# Fitting a nanobody to a helix and its neighbouring loops on glutaminase

An exposed helix poses a chemical problem for a binder. Its leucines favor cover from water, while the amides and acids beside them need polar partners if they are buried too. This site on glutaminase (glsA) from Synechocystis sp. presents that mixture, flanked by proline-containing loops. Every structure and outcome here is computed rather than measured.

Target sequence: MGIGVNSDPKVVHHQSIPKPNAMAIANYRAITTKQWQTWVEAARLQALNGKLPQYIPQLSLVDPGNFALDIGDQNGIIYEAGDTDLTFSLMSVVKPFLWLYILHHRGWQWAEQKVGDRPSHLPFNSVEQLEQDGGYPRNTMVNSGAICLAGHIPGATIEQRCENFLTWLNHTAQCQLWLDQELLASVHSLPNPRNLAIAHLLAAKGYVEDATLALETYNQLCCLSGCLKDLFKLGLMLQCPQPPLQPDTTARVKATMAKAGLYEMSEAFFRRTGFICKSGVSGLILACLPAPSPTIFACYSPPLNEEGNPVAPLALLEFLAEFTSRN

Starting nanobody: EVQLVESGGGLVQPGGSLRLSCAASGFTFSSYGMAWYRQAPGKGRELVAGIYSGGSTSYADSVKGRFTISRDNAKNTLYLQMNSLRPEDTAVYYCATSTWDSSGKFTDYWGQGTLVTVSS

Predicted complex (target, then binder):
Amino acid sequence: MGIGVNSDPKVVHHQSIPKPNAMAIANYRAITTKQWQTWVEAARLQALNGKLPQYIPQLSLVDPGNFALDIGDQNGIIYEAGDTDLTFSLMSVVKPFLWLYILHHRGWQWAEQKVGDRPSHLPFNSVEQLEQDGGYPRNTMVNSGAICLAGHIPGATIEQRCENFLTWLNHTAQCQLWLDQELLASVHSLPNPRNLAIAHLLAAKGYVEDATLALETYNQLCCLSGCLKDLFKLGLMLQCPQPPLQPDTTARVKATMAKAGLYEMSEAFFRRTGFICKSGVSGLILACLPAPSPTIFACYSPPLNEEGNPVAPLALLEFLAEFTSRN
Amino acid sequence: EVQLVESGGGLVQPGGSLRLSCAASGFTFSSYGMAWYRQAPGKGRELVAGIYSGGSTSYADSVKGRFTISRDNAKNTLYLQMNSLRPEDTAVYYCATSTWDSSGKFTDYWGQGTLVTVSS
Repeated sequence: MGIGVNSDPKVVHHQSIPKPNAMAIANYRAITTKQWQTWVEAARLQALNGKLPQYIPQLSLVDPGNFALDIGDQNGIIYEAGDTDLTFSLMSVVKPFLWLYILHHRGWQWAEQKVGDRPSHLPFNSVEQLEQDGGYPRNTMVNSGAICLAGHIPGATIEQRCENFLTWLNHTAQCQLWLDQELLASVHSLPNPRNLAIAHLLAAKGYVEDATLALETYNQLCCLSGCLKDLFKLGLMLQCPQPPLQPDTTARVKATMAKAGLYEMSEAFFRRTGFICKSGVSGLILACLPAPSPTIFACYSPPLNEEGNPVAPLALLEFLAEFTSRN
Repeated sequence: EVQLVESGGGLVQPGGSLRLSCAASGFTFSSYGMAWYRQAPGKGRELVAGIYSGGSTSYADSVKGRFTISRDNAKNTLYLQMNSLRPEDTAVYYCATSTWDSSGKFTDYWGQGTLVTVSS
């Protein structure tokens, strides 16, 4: 609900729109199976208007009708639909966990010297935004920030760096993620001159030591793959961190996701719904839904909208937001 | 107003074939994906096949290899070619889409359905 009023009468006249933390909190366990089925049907109809990404050949070949949904909390699954054995790459969904890794191992004071926590004014892969900012990436949800942080994962080789991150993430979240070598080959089959330019600018400005090492480590992290159970556990780790993860660390990651996790729509969506999301071009949305029951939404549906966000997962989140505003 | 009208249902023997059509009007047909759903007596409605706005197609596992979804944008018509029909394919078949309504929100549109009966 809105900002508290101090003593000035003019402040009362400017009573603001409710902040996301004041959004009504629903009991998601009260939603009936029939209501869930109706929402899933409607969301999948909307997804008919989405498109597969064309710039990564392996992703353009998936069945656009693939679908998997888990919503739940630390006490278990509230609702499940689709084929939960489907596998997918994390792509950009890896970025919050790379941020988490760096914050956990290096701390905020070190990390803020390398990457900011503010929204970008230009697209997520913009070389121009990075140039305007003197090589200092806007945040970790855009490519410049993620490439920068990938360049700081310890290891003697690119492969060791990816393995160090993967092993840590699997252990910490109790996941069984793996590096998808076929997807990686597909990523290598097409040039990405914007990411290459980003990596070189980061190195030229001293934010990474080795542009090639940073970029290729980033490419491998984006090709980490799993199934819906893994995505749900990644969400559970953010919502219900266990030692040695500190709650303040996951809170910082979620704050960045709220600002930048859904490309251009991130801040407006968070302000309206209170949902903290990260999307990935393979068709993923991972979302943290507000307390008091810390709830995880994990959904896979390949068709994307024009902004690059998956259509069906967004539609489901819109239905949930409407439900929570009424209850 | 968006309208979807299915036709081509009927009685067919197991192993036979049918071709369903869905005549669409009231929206820019070529800009939106389309799907076929079916509902057997006493069961929920299920997705059979989809054709996405980018041209990709998807099929339920139960119909892969036997059914083909296609469209003719010049005629504003969606098709479902159903081959090797089985008694389990008996259902009312609906075409469906989701398009922008006048309020700027996606709205689901469904036809009235056409009955397919697969029986000896």

Numbering runs sequentially along each chain, without an antibody scheme. The site covers the target helix from Glu41 to Asn49, plus loop residues including Asp63, Pro64, Gly65 and Pro303. The nanobody meets it with its framework and its three binding loops, CDR1, CDR2 and CDR3.

## CDR3 beside the target's Gln46

What does F106Y, an added hydroxyl in CDR3, do? The modelled interface improves, making this candidate the best design so far. Both phenylalanine and tyrosine rest against the target's Gln46. A more polar ring may suit that amide, but the hydroxyl shows no hydrogen bond, so the contacts leave the gain unexplained.

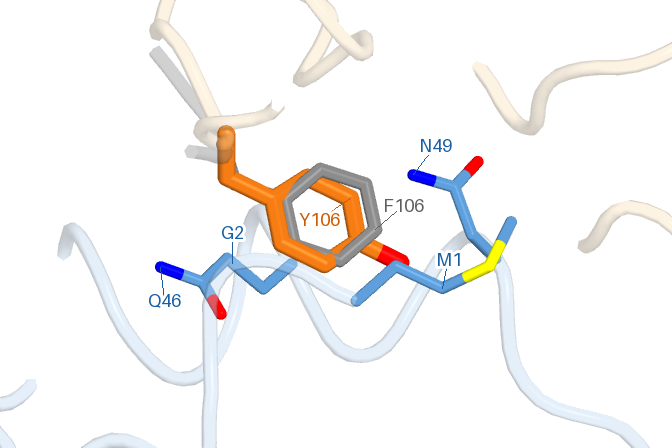
F106Y near target Gln46 and Asn49, with the old side chain gray, the new one orange and target residues blue. Each close-up shows one of several predicted models, with close polar atoms joined by dashes; only those that persist from model to model count as bonds in the text.

How does exchanging ring sizes with W100Y/Y106W fare? The modelled interface holds level, and the mutations are set aside. The binder's Trp106 hydrogen-bonds to target Gln46 and reaches Asn49, while Tyr100 loses the contact that tryptophan makes with target Met1. These and other shifts may offset one another.

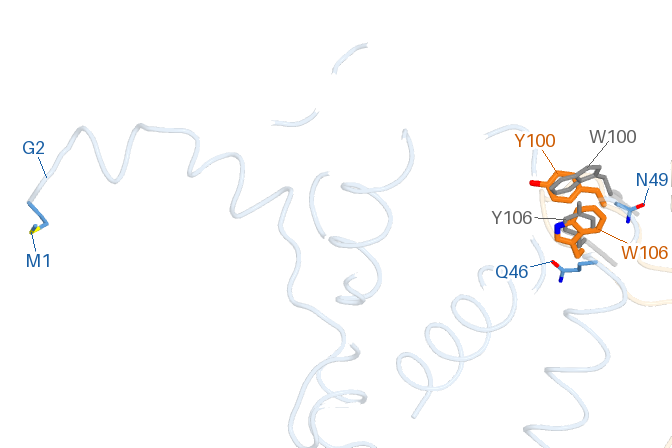
W100Y/Y106W with target Met1, Gly2, Gln46 and Asn49.

What if K105T/Y106R moves a positive charge one place along? There is no appreciable change, so the F106Y design stays. The binder's Arg106 keeps the contact with target Gln46 and adds a hydrogen bond. Its Lys105, paired with target Glu322 at the start, already lacks a stable partner in the best design so far, and threonine finds none either.

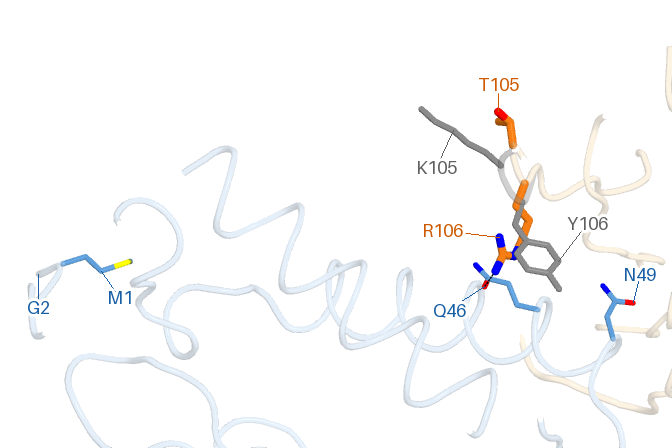
K105T/Y106R with target Met1, Gly2, Gln46 and Asn49.

## CDR3 along the helix

Does W100F/D108Q make a difference? The modelled interface is much the same, and neither mutation is kept. The binder's smaller Phe100 lets go of target Met1. Neutral Gln108 lies against target Leu45, as aspartate does, and also touches Ala42, suggesting that this contact does not need a negative charge.

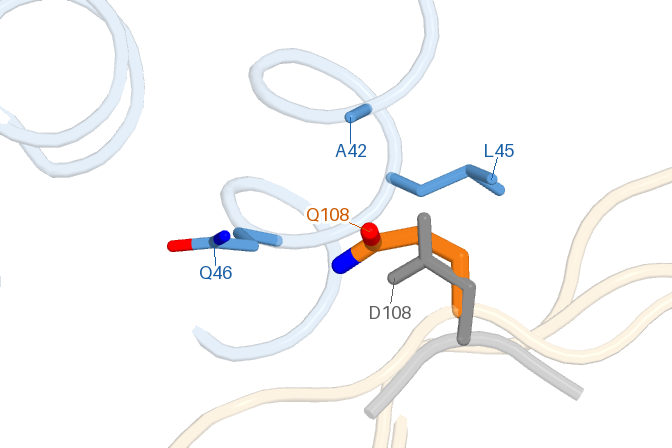
D108Q beside target Ala42, Leu45 and Gln46.

What happens with W100F/K105T? A slight improvement in the modelled interface makes this the best design so far. Contact with target Met1 disappears, and neither new side chain engages the target consistently, so the contacts do not explain the gain. Neither mutation can be credited alone.

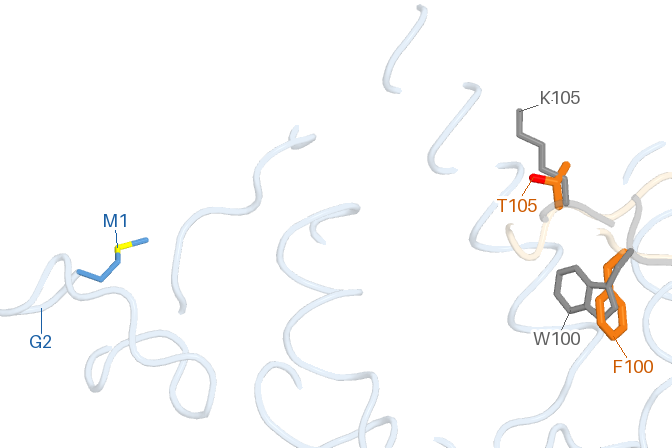
W100F/K105T with target Met1 and Gly2.

How does this design respond to F100R/T105E/Y106W? Its modelled interface hardly changes, and the candidate is dropped. The binder's Trp106 again adds a hydrogen bond to target Gln46 and contact with Asn49, while the new charged residues, like their predecessors, find no lasting partner. Elsewhere, a salt bridge between binder Lys64 and target Asp63 is lost, possibly countering gains such as binder Tyr32 meeting Asn49.

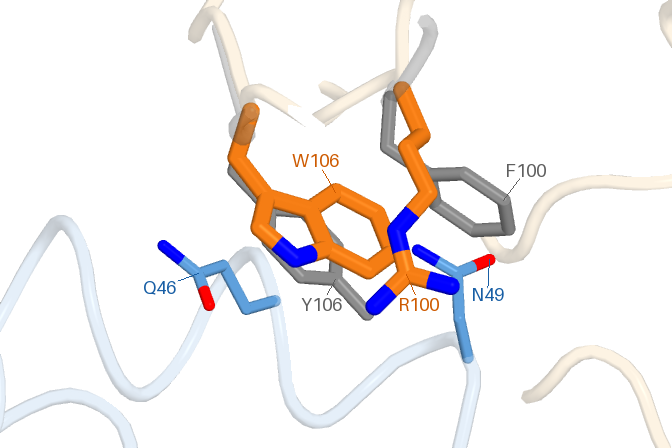
Y106W and F100R with target Gln46 and Asn49, the old binder overlaid on the new pose.

And T105E/Y106W/D108Q? The result is level again, leaving the best design so far in place. The binder's Glu105 stays unengaged, Trp106 extends to target Asn49, and Gln108 gains contact with target Ala42 and a hydrogen bond to Gln46. However, binder Ser53 parts from Asn49 and binder Ala35 from target Leu48, so contact seems to be redistributed along the helix.

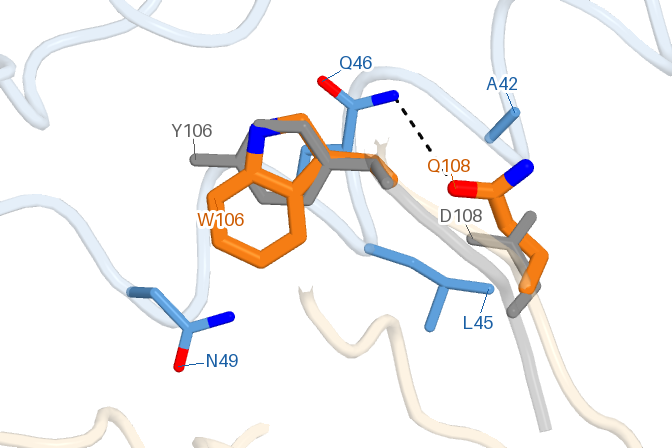
D108Q and Y106W with target Ala42, Leu45, Gln46 and Asn49.

What comes of making CDR3 more positive with S102K/D108Q? The modelled interface neither improves nor deteriorates noticeably, and the pair is not retained. Binder position 102 has no regular partner as serine or lysine, and position 108 keeps touching target Leu45. Binder Asp61 also comes near target Asp83, a potentially repulsive pairing with no evident net cost.

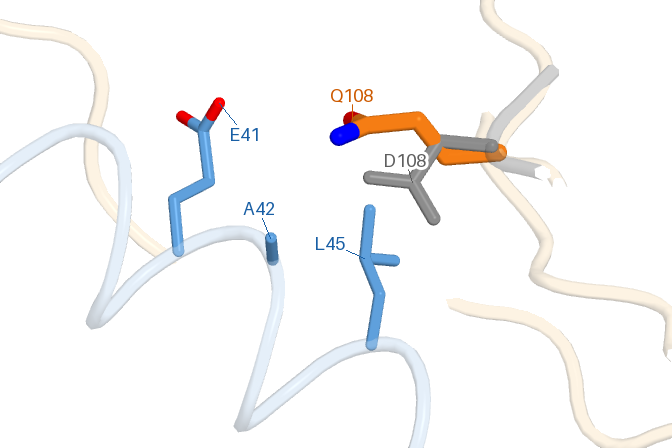
D108Q beside target Glu41, Ala42 and Leu45.

Does Y106W/D108Q behave differently with the binder's Thr105 left in place? It too leaves the modelled interface about even and is passed over. Trp106 and Gln108 extend the binder's reach to target Asn49 and Ala42, respectively. Meanwhile, framework residues Ala35 and Tyr37 lose touch with target Leu48 and Leu45, which may cancel the benefit.

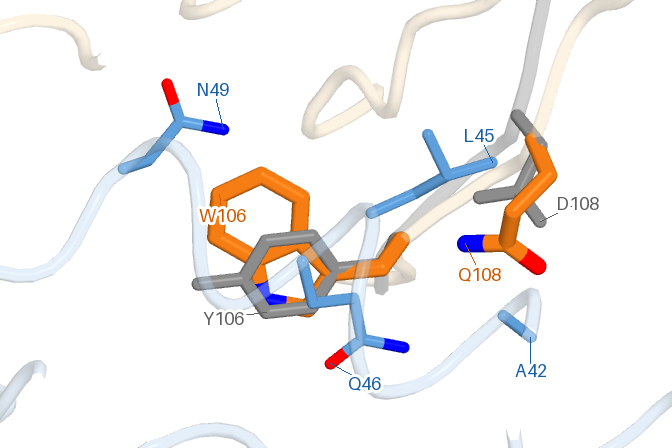
Y106W/D108Q with target Ala42, Leu45, Gln46 and Asn49.

## Around the end of the helix

What does G33T/Y106S do across CDR1 and CDR3? The modelled interface deteriorates sharply, and the candidate is discarded. Beforehand, the backbone of binder Gly33 hydrogen-bonds to target Asn49 and binder Tyr106 covers Gln46. Afterwards, the nanobody cannot be placed reliably, so its contacts are uncertain. Threonine may crowd a close backbone approach, or serine may be too small to replace the ring; this pair cannot separate those possibilities.

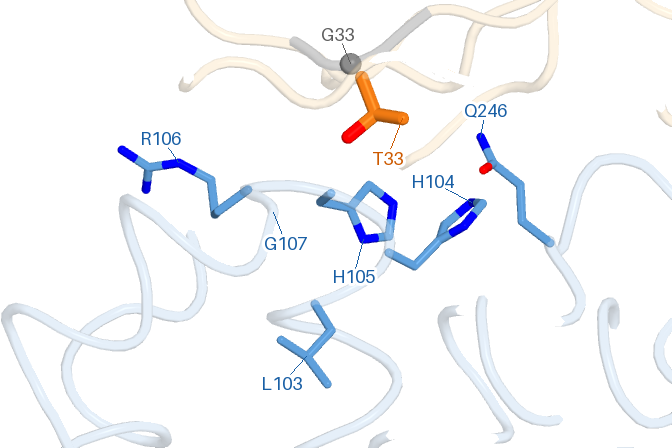
G33T with target Leu103, His104, His105, Arg106 and Gln246, the old binder overlaid on the new pose.

Where does G50A/F100R/Y106W lead? The modelled interface improves slightly, and all three mutations enter the best design so far. In CDR2, Ala50 only grazes target Leu48, as glycine does, and position 100 in CDR3 remains unengaged. Binder Trp106 adds a hydrogen bond to target Gln46 and contact with Asn49, although binder Ser53 loses Asn49 and Ser58 loses its contact with target Pro64.

The earlier candidate with F100R and Y106W differs only in carrying Gly50 and Glu105. Alanine might stabilize the binder's local shape, but its contribution is not isolated.

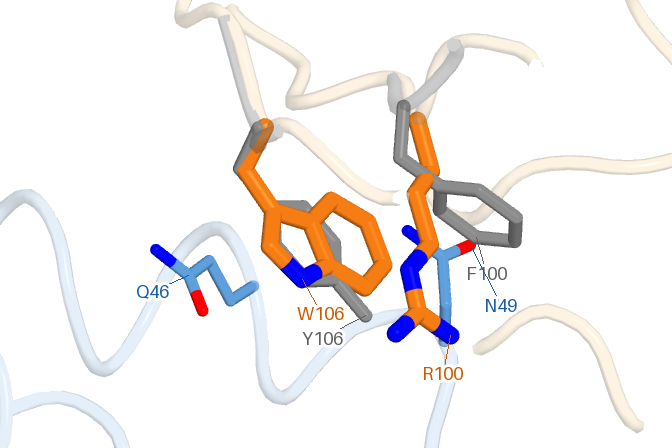
Y106W and F100R with target Gln46 and Asn49.

## CDR2 and CDR3 across the site

How does A50V/S53Y/W106Y, which enlarges CDR2 side chains and restores tyrosine in CDR3, turn out? A large deterioration of the modelled interface follows, so it is not adopted. Binder Val50 now presses against target Leu48, and Tyr53 retains the backbone hydrogen bond to that leucine while reaching target Lys51. Binder Tyr106 gives up the Gln46 hydrogen bond and the Asn49 contact.

Farther away, binder Ala96 and Ser98 lose contact with target Leu45 and Gln46, respectively, and binder Asp61 approaches target Asp83. Since Tyr106 serves well in earlier designs, the added CDR2 bulk is the likelier cause, perhaps by shifting how the helix sits.

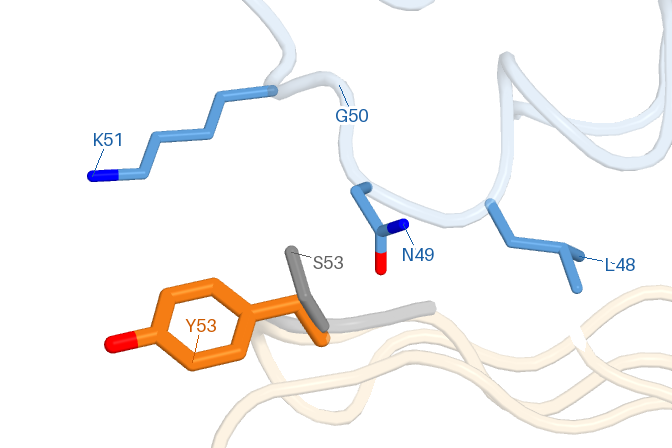
S53Y beside target Leu48, Asn49, Gly50 and Lys51.

What if Y52L/S58Y relocates a tyrosine within CDR2? The modelled interface deteriorates greatly, and both mutations are rejected. In the best design so far, binder Tyr52 lies against target Ala47, Leu48, Pro64 and Pro303 and hydrogen-bonds to the backbone of Pro64 and Gly65. Binder Ser58 bonds to target Asp63 and the Gly65 backbone.

The mutant has no dependable predicted placement. Leucine lacks tyrosine's flat ring and hydroxyl, and tyrosine may not fit where serine sits, so either mutation or both could be responsible.

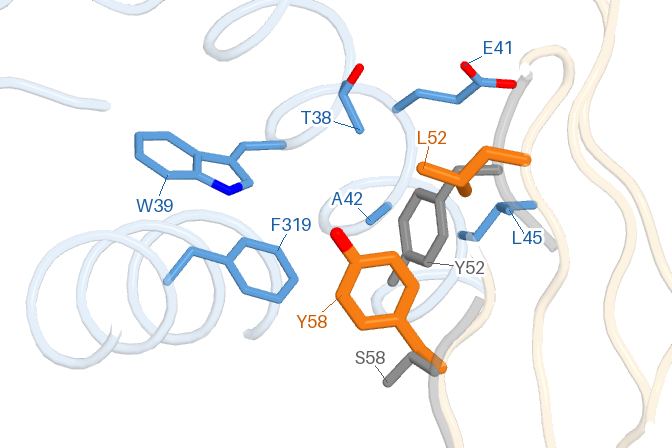
Y52L/S58Y with target Trp39, Glu41, Leu45 and Phe319, the old binder overlaid on the new pose.

Does moving a negative charge along CDR3 with T105E/D108Q matter? The modelled interface is essentially unchanged, so the best design so far stands. Binder position 105 still has no consistent partner, and Gln108 keeps target Leu45 but loses Ala42. Binder Ser58 trades its hydrogen bond to target Asp63 for contact with Pro64.

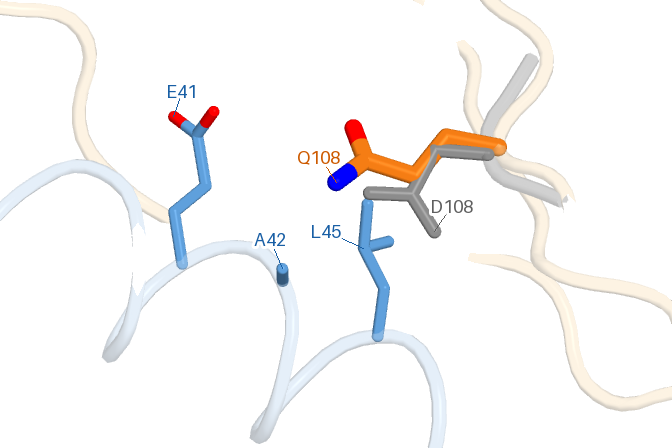
D108Q with target Glu41, Ala42 and Leu45.

## The whole interface

The best design overall carries G50A/W100R/K105T/F106W, and its modelled interface is confidently predicted and greatly improved over the start.

Final nanobody: EVQLVESGGGLVQPGGSLRLSCAASGFTFSSYGMAWYRQAPGKGRELVAAIYSGGSTSYADSVKGRFTISRDNAKNTLYLQMNSLRPEDTAVYYCATSTRDSSGTWTDYWGQGTLVTVSS

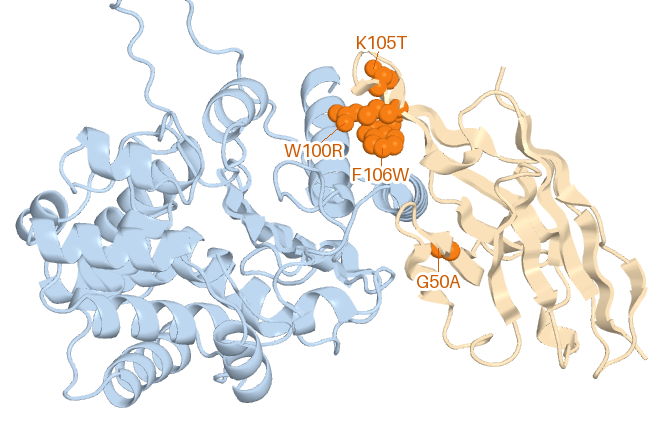
The final complex, with the target pale blue, the binder pale orange and side chains that differ from the start as orange spheres.

The predictions favor a binder that covers the helix's leucines and pairs with the polar groups around them. Binder Tyr37, Ala96, Ser98 and Trp110 gather around target Leu45, Ala35 meets target Leu48, and Arg45 forms a salt bridge with target Glu41. Backbone hydrogen bonds from binder Gly33, Ser53 and Ser98 hold the end of the helix.

At the target's Pro64 loop, the favored arrangement is a hydroxyl-bearing ring at binder position 52 and a small polar side chain at 58. Against target Gln46, position 106 suits a large side chain capable of hydrogen bonding, such as tyrosine or tryptophan, with arginine apparently tolerated. Binder positions 100, 102 and 105 accept varied chemistry, and 108 takes aspartate or glutamine.

The predictions argue for keeping binder positions 33, 50, 53 and 58 small, preserving Tyr52, and avoiding a very short side chain at 106. Each of these cautions comes from mutations made together, so their individual weights remain uncertain.